Designing a minibinder against a DUF7147 domain-containing protein

This site on a DUF7147 domain-containing protein from Bacillaceae mixes greasy and charged surface. A helix presents aromatic and aliphatic side chains, while nearby loops carry lysine, arginine and a tryptophan. A binder has to cover the hydrophobic groups without leaving the polar ones buried and unpaired.

The target sequence is MIYKIVPLGEGYTDVHELLEIARTNQHRLRHFVILKAPGEHETAAYSLLLILASAEKSRFQPLYLCREGIPSVDSKRYTSFVRAAEESGFTPLELEVKHSTTFYSQHQYQAYLLSILKLQRLLERDQSIWS

The starting design, an 80-residue helical minibinder, is SREEFSRELDRLERSAYDAADEAKSNEQFREALRELVEEFKEIRREYRGLDRSEFERLAEDFEAVFQAVLRDKLPDFLRR

Computed backbone of the complex, before any changes:
């Protein structure tokens, strides 16, 4: 099994796309995750992560990521994600993470996210992320 | 080979998480972590002659992630 982070946000519809993926894949839902990163002046920036089981006969387990840029828990994007999770029987999990700009590359940032998710036991620790 | 190097990195990561589960104090964890850092340096030296730039990039990515996860997150985890 290979974990694959799939960044969403081709333009302007990243959360809508994320929620559509969740709606159409109800039987594969594993985790709804809120990633909280530090912002300017102690404000936080949020991003949203949807973890699915792999599709039947797929060796890839996808993790769909909305970009950082959700400014508060009151935003429509944040509350829509929480509502979708609750309607599917999940409670979103909040994790504190470093901002993506802390890392040299997008690849390094994604490896960091996978490692944090293993640390929190949201991904299996015996699955490779360094291949 | 690259696959062998990647498996060694996965093993080091796994050992770090095991050390965190077993540690009873920050001091015990930091000692285990120092040992893992030395082991990483040995592995990096062993593989330095293979596919030079790609190995160095992978090793740099691993080191940055290892520090960001273990230096910053595990002290908080051990306080729980």

All structures and binding outcomes here come from computation, with no experiment behind them. Mutations are always in the binder, and each variant is built on and compared with the baseline, the best design so far.

We begin with L to F at position 58 and E to K at position 60, helix 3 residues that graze target W130 and Q108, respectively. For this binder, the pair is predicted to hinder binding severely. No reliable pose emerges, so added bulk and reversed charge are both suspects.

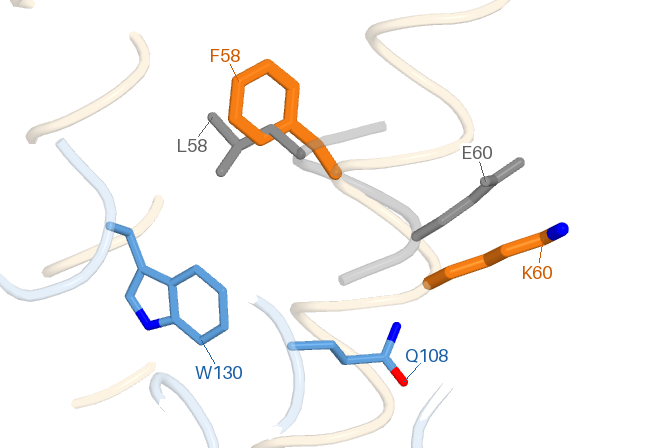
L58F and E60K overlaid on the baseline pose, with old side chains gray, new ones orange, and target Q108 and W130 blue. These views use one predicted model apiece and draw its polar contacts as dashes; the text counts only contacts that most of the models share.

Next come K to E at position 73 and R to S at position 80, in the binder's tail. K73 hydrogen-bonds to the backbone of target E96 and lies against target I116; R80 has no lasting contact. Think of this as a predicted downgrade. E73 only skims the surface, perhaps because glutamate cannot replace lysine as a hydrogen-bond donor.

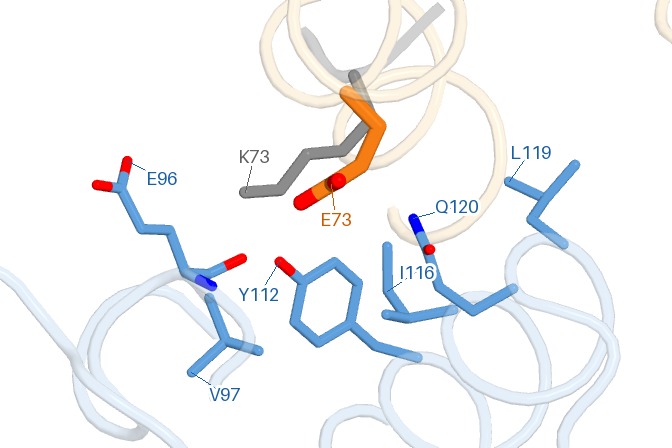
K73E near target E96, I116 and Q120.

L to D at position 58 and F to V at position 62 change two neighbours of target W130, with F62 making the firmer contact. The variant behaves as a badly compromised binder in the model. Its placement is uncertain, but a new charge and a lost ring plausibly spoil the tryptophan's hydrophobic surroundings.

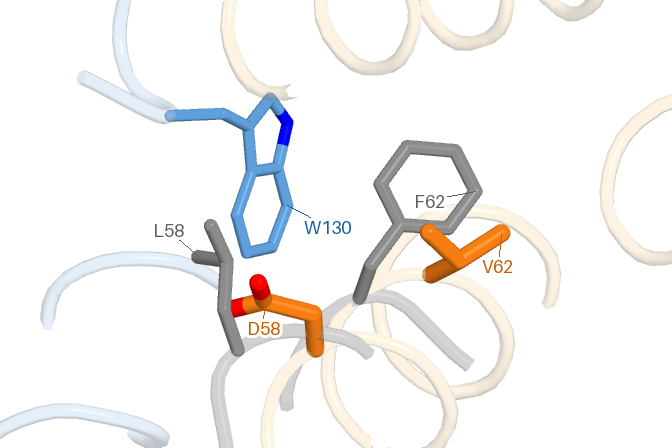
L58D and F62V on the baseline pose, beside target W130.

On helix 1, R to Q at position 14 accompanies Y to E at position 17. R14 brushes target R125 and D126, while Y17 rests on target K118, L119 and R125 and hydrogen-bonds to the target's S115 backbone. These mutations are expected to hinder binding greatly. No dependable complex results, and I suspect the missing aromatic surface.

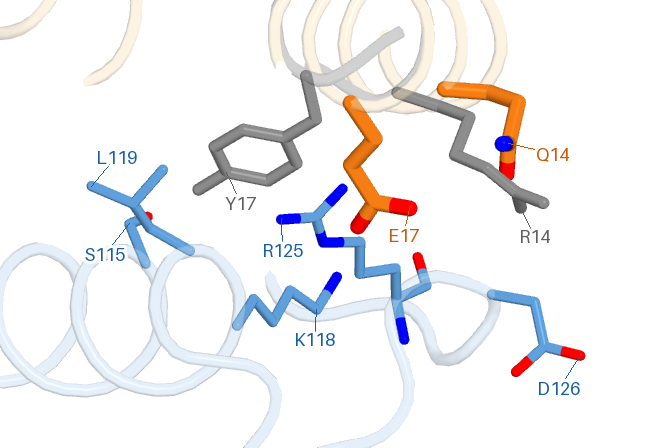
R14Q and Y17E on the baseline pose, with target K118, L119 and R125.

R to A at position 14 trims that same arginine, and A to S at position 68 alters a methyl tucked against target K98, F103 and Y112. Think of this as a large computed downgrade. The binder finds no convincing position; possibly a hydroxyl suits that aromatic patch poorly.

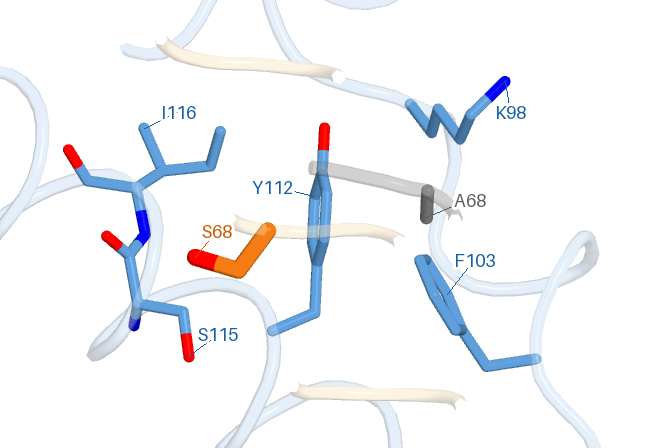
A68S on the baseline pose, facing target K98, F103 and Y112.

D to E at position 21 lengthens the acid that forms salt bridges with target R121 and R125, alongside L to F at position 58 near target W130. The variant behaves as a much weaker predicted binder, with no trustworthy pose. Both variants containing F58 have fared badly, so the longer acid may not be responsible.

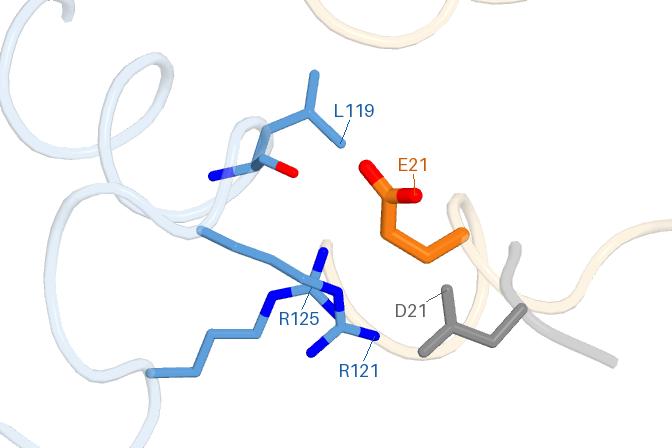
D21E on the baseline pose, near target R121 and R125.

D to A at position 10 removes a hydrogen-bond partner of target S128 that also touches target W130, and R to L at position 14 replaces the peripheral arginine. For this binder, the pair sharply hinders modelled binding. The docking is unresolved, though this polar loop may need polar partners.

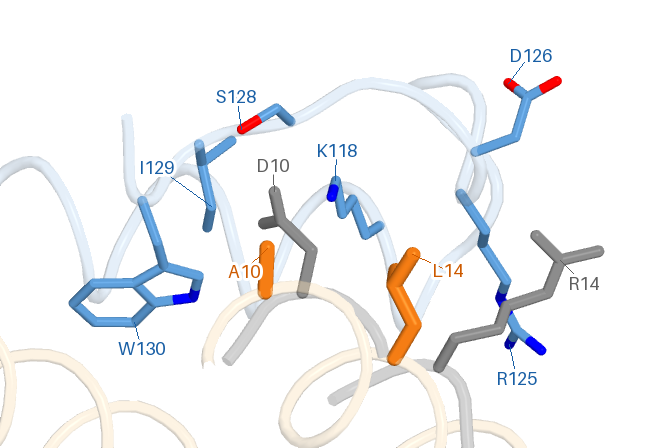
D10A and R14L on the baseline pose, along target R125, S128 and W130.

A to L at position 68 enlarges the residue facing target K98, F103 and Y112, while R to E at position 80 lies off the interface. Think of this as a downgrade to predicted binding. L68 keeps both aromatic contacts but loses the lysine, hinting that space is limited.

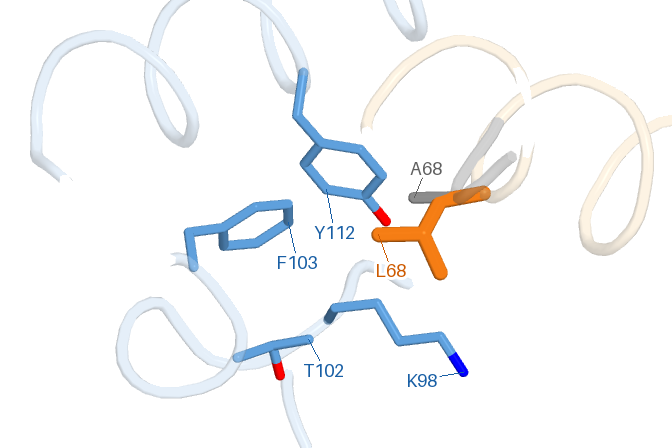
A68L against target K98, F103 and Y112.

E to K at position 13 reverses an acid that pairs with target K118, hydrogen-bonds to target S115 and touches target I129. With it, Y to F at position 17 removes the hydroxyl near that serine. The variant is modelled as a severely compromised binder. No clear pose survives, and repulsion between the lysines is a reasonable guess.

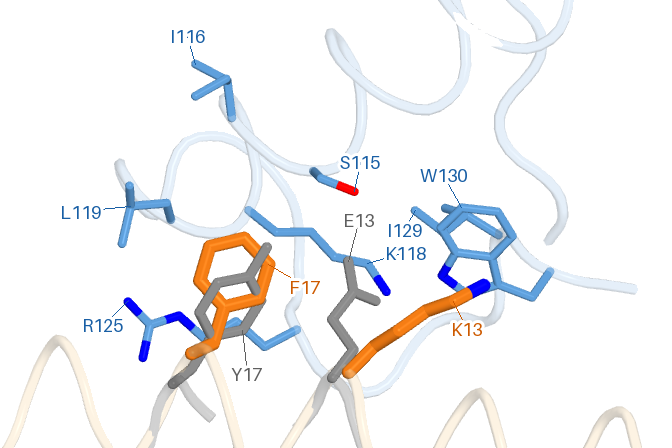
E13K and Y17F on the baseline pose, near target S115 and K118.

E to Q at position 60 neutralizes the acid skirting target Q108, and K to Y at position 73 replaces the lysine contacting target E96 and I116. Together they hinder predicted binding. Y73 loses the backbone hydrogen bond, as E73 did, and binder S6 and D10 lose packing, apparently outweighing new contacts from binder E13 and F66 to target W130.

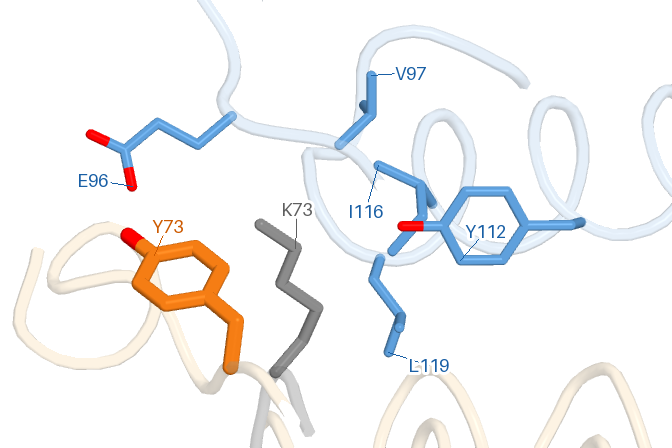
K73Y near target E96 and I116.

L to Y at position 9 enlarges a contact with target W130, and V to I at position 69 enlarges one with target Y112 and I116. Think of the combination as a steep predicted downgrade. Crowding is possible at either spot, but there is no reliable structure to show it.

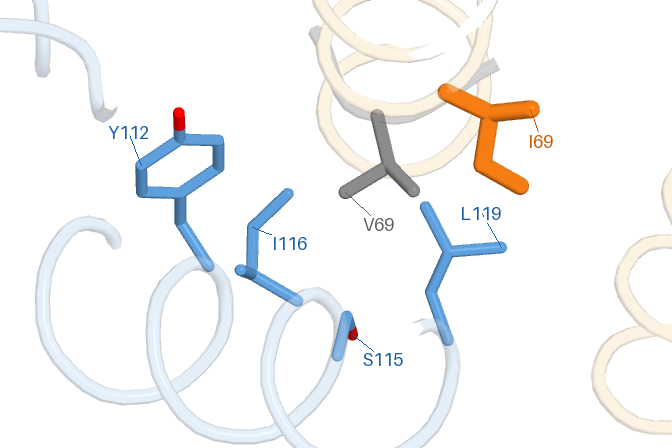
V69I on the baseline pose, facing target Y112 and I116.

E to R at position 13 and Y to N at position 17 replace two partners of target S115 and K118. This variant behaves as a far poorer binder computationally, without a settled pose. A positive charge at 13 is again suspect, although the ring at 17 is also gone.

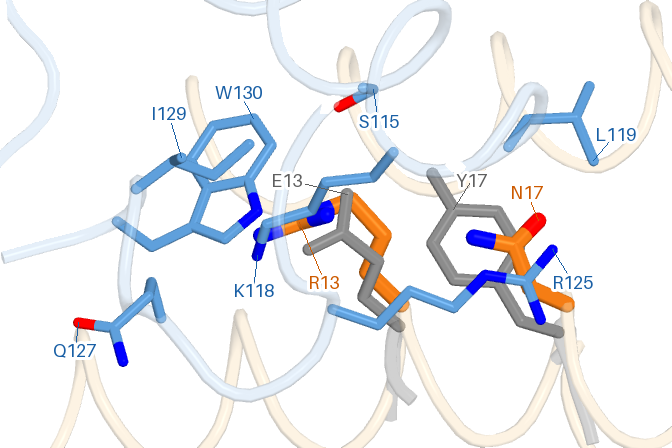
E13R and Y17N on the baseline pose, near target S115, K118 and L119.

L to I at position 9 reshapes a side chain lying on target W130, and E to I at position 60 removes the charge near target Q108. For this binder, they strongly hinder computed binding. The model cannot place the binder securely, leaving the cause unexplained.

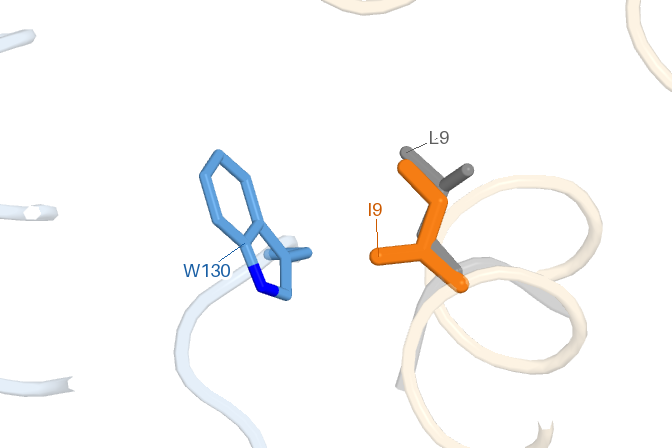
L9I on the baseline pose, beside target W130.

R to Q at position 14, near target R125, comes with D to N at position 61, which hydrogen-bonds to target Q108. Think of these as an expected downgrade. N61 keeps its bond, but binder E13 loses its bond to target S115, and binder S6 and D10 shed packing, suggesting that helix 1 shifts.

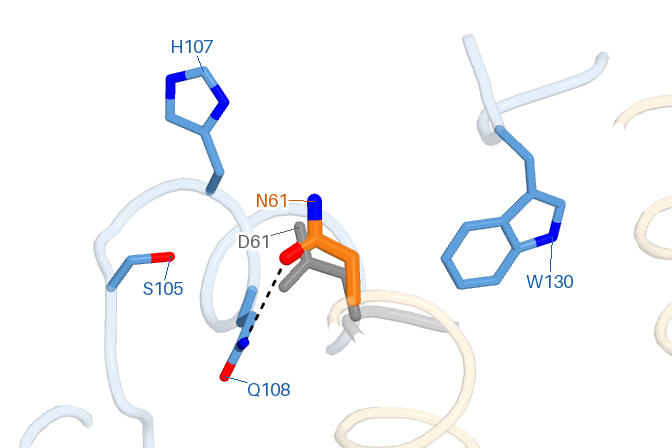
D61N near target H107 and Q108.

A to S at position 64 and L to E at position 74 change residues resting on target Q108 and L119, respectively. The variant behaves as a heavily compromised binder in the prediction. No credible pose remains; burying a carboxylate against leucine would probably be costly.

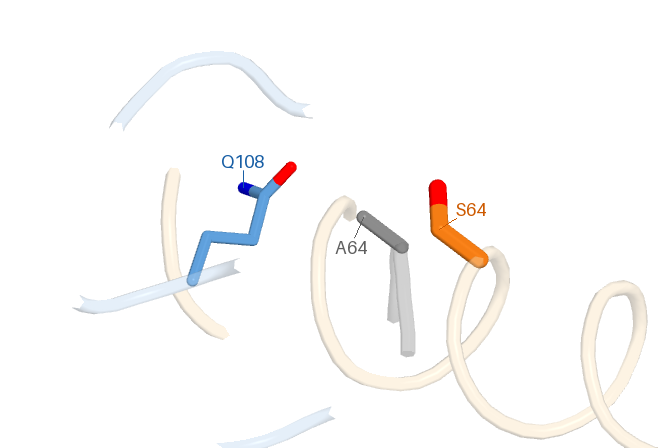
A64S on the baseline pose, beside target Q108.

Y to F at position 17 edits the ring on target K118, L119 and R125, and V to I at position 69 extends the side chain on target Y112 and I116. For this binder, the pair helps predicted binding and becomes the baseline. F17 keeps its packing without the hydrogen bond, and I69 also reaches target L119. Binder E13 and F66 engage target W130, while binder D10 and A68 lose some packing. Better hydrophobic coverage may explain the joint gain, which also casts suspicion on these mutations' earlier companions, E13K and L9Y.

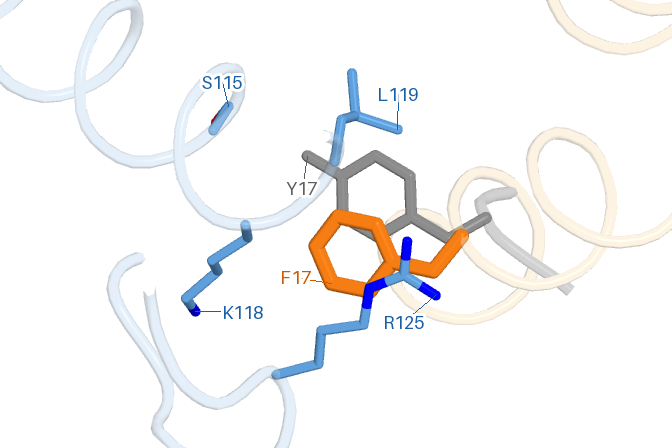
Y17F against target K118, L119 and R125.

E to D at position 60 shortens the acid grazing target Q108, and Q to E at position 67 adds a charge where there is no persistent contact. The variant behaves as an improved binder in the model, and both mutations are carried forward. Neither residue gains a contact that would explain this; longer-range attraction to the basic site is one possibility.

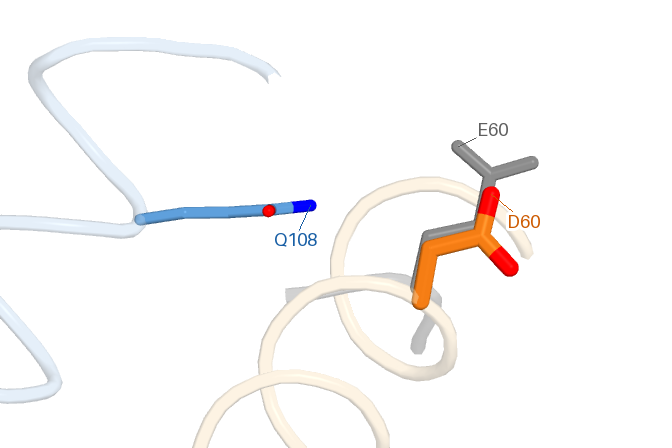
E60D beside target Q108.

D to N at position 10 and D to Q at position 61 neutralize two acids, the first hydrogen-bonded to target S128, the second now to target H107 and Q108. Think of this as a major downgrade to predicted binding. N10 keeps its bond, while Q61 packs more widely but hydrogen-bonds only to the backbone of target H107. Binder F66 leaves target W130, and binder R71 loses a backbone bond to target K98. The longer side chain may displace helix 3, or the lost charges may matter.

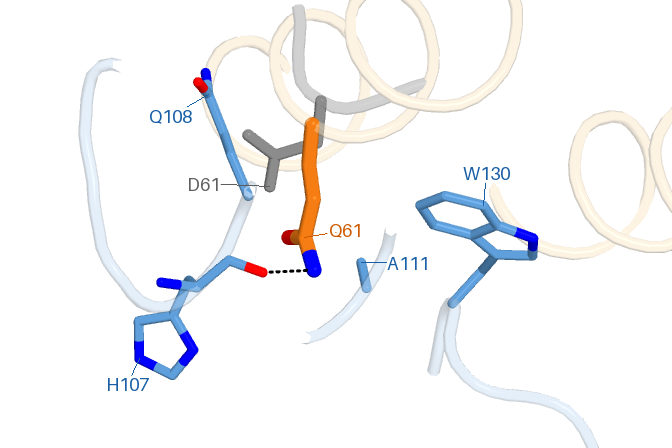
D61Q among target H107, Q108, A111 and W130.

The best design carries Y17F, E60D, Q67E and V69I. It has a confidently modelled interface and is predicted to bind far better than the start.

Its sequence is SREEFSRELDRLERSAFDAADEAKSNEQFREALRELVEEFKEIRREYRGLDRSEFERLADDFEAVFEAILRDKLPDFLRR

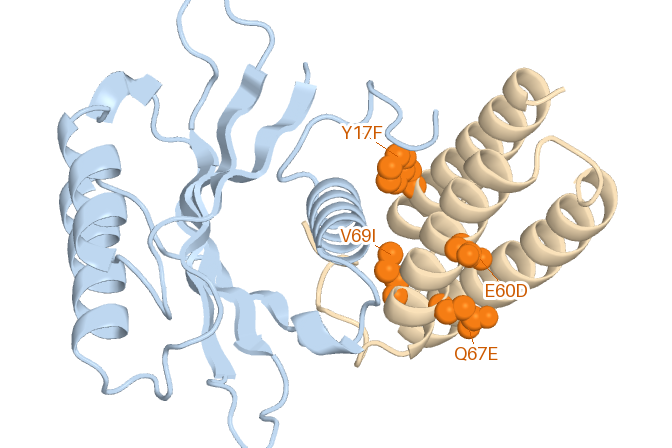
The final complex, with the target pale blue, the binder pale orange and the mutated side chains as orange spheres.

The predictions favor a hydrophobic centre with a largely acidic rim. Binder L9, L58, F62, V65 and F66 surround target W130, which also takes hydrogen bonds from binder S6 and E13. An aromatic ring at binder position 17 and isoleucine at 69 cover the target helix around L119, while a small alanine at 68 fits against target F103 and Y112. At the rim, binder D21 pairs with target R121 and R125, binder D72 with target K98, binder D10 with target S128, and binder D61 with target H107 and Q108.

Because the mutations came in pairs, the warnings are inferences. The predictions argue against reshaping the hydrophobic residues around the tryptophan, placing a positive charge at binder position 13, neutralizing the acids at 10 and 61, or putting polar side chains where nonpolar ones already fit.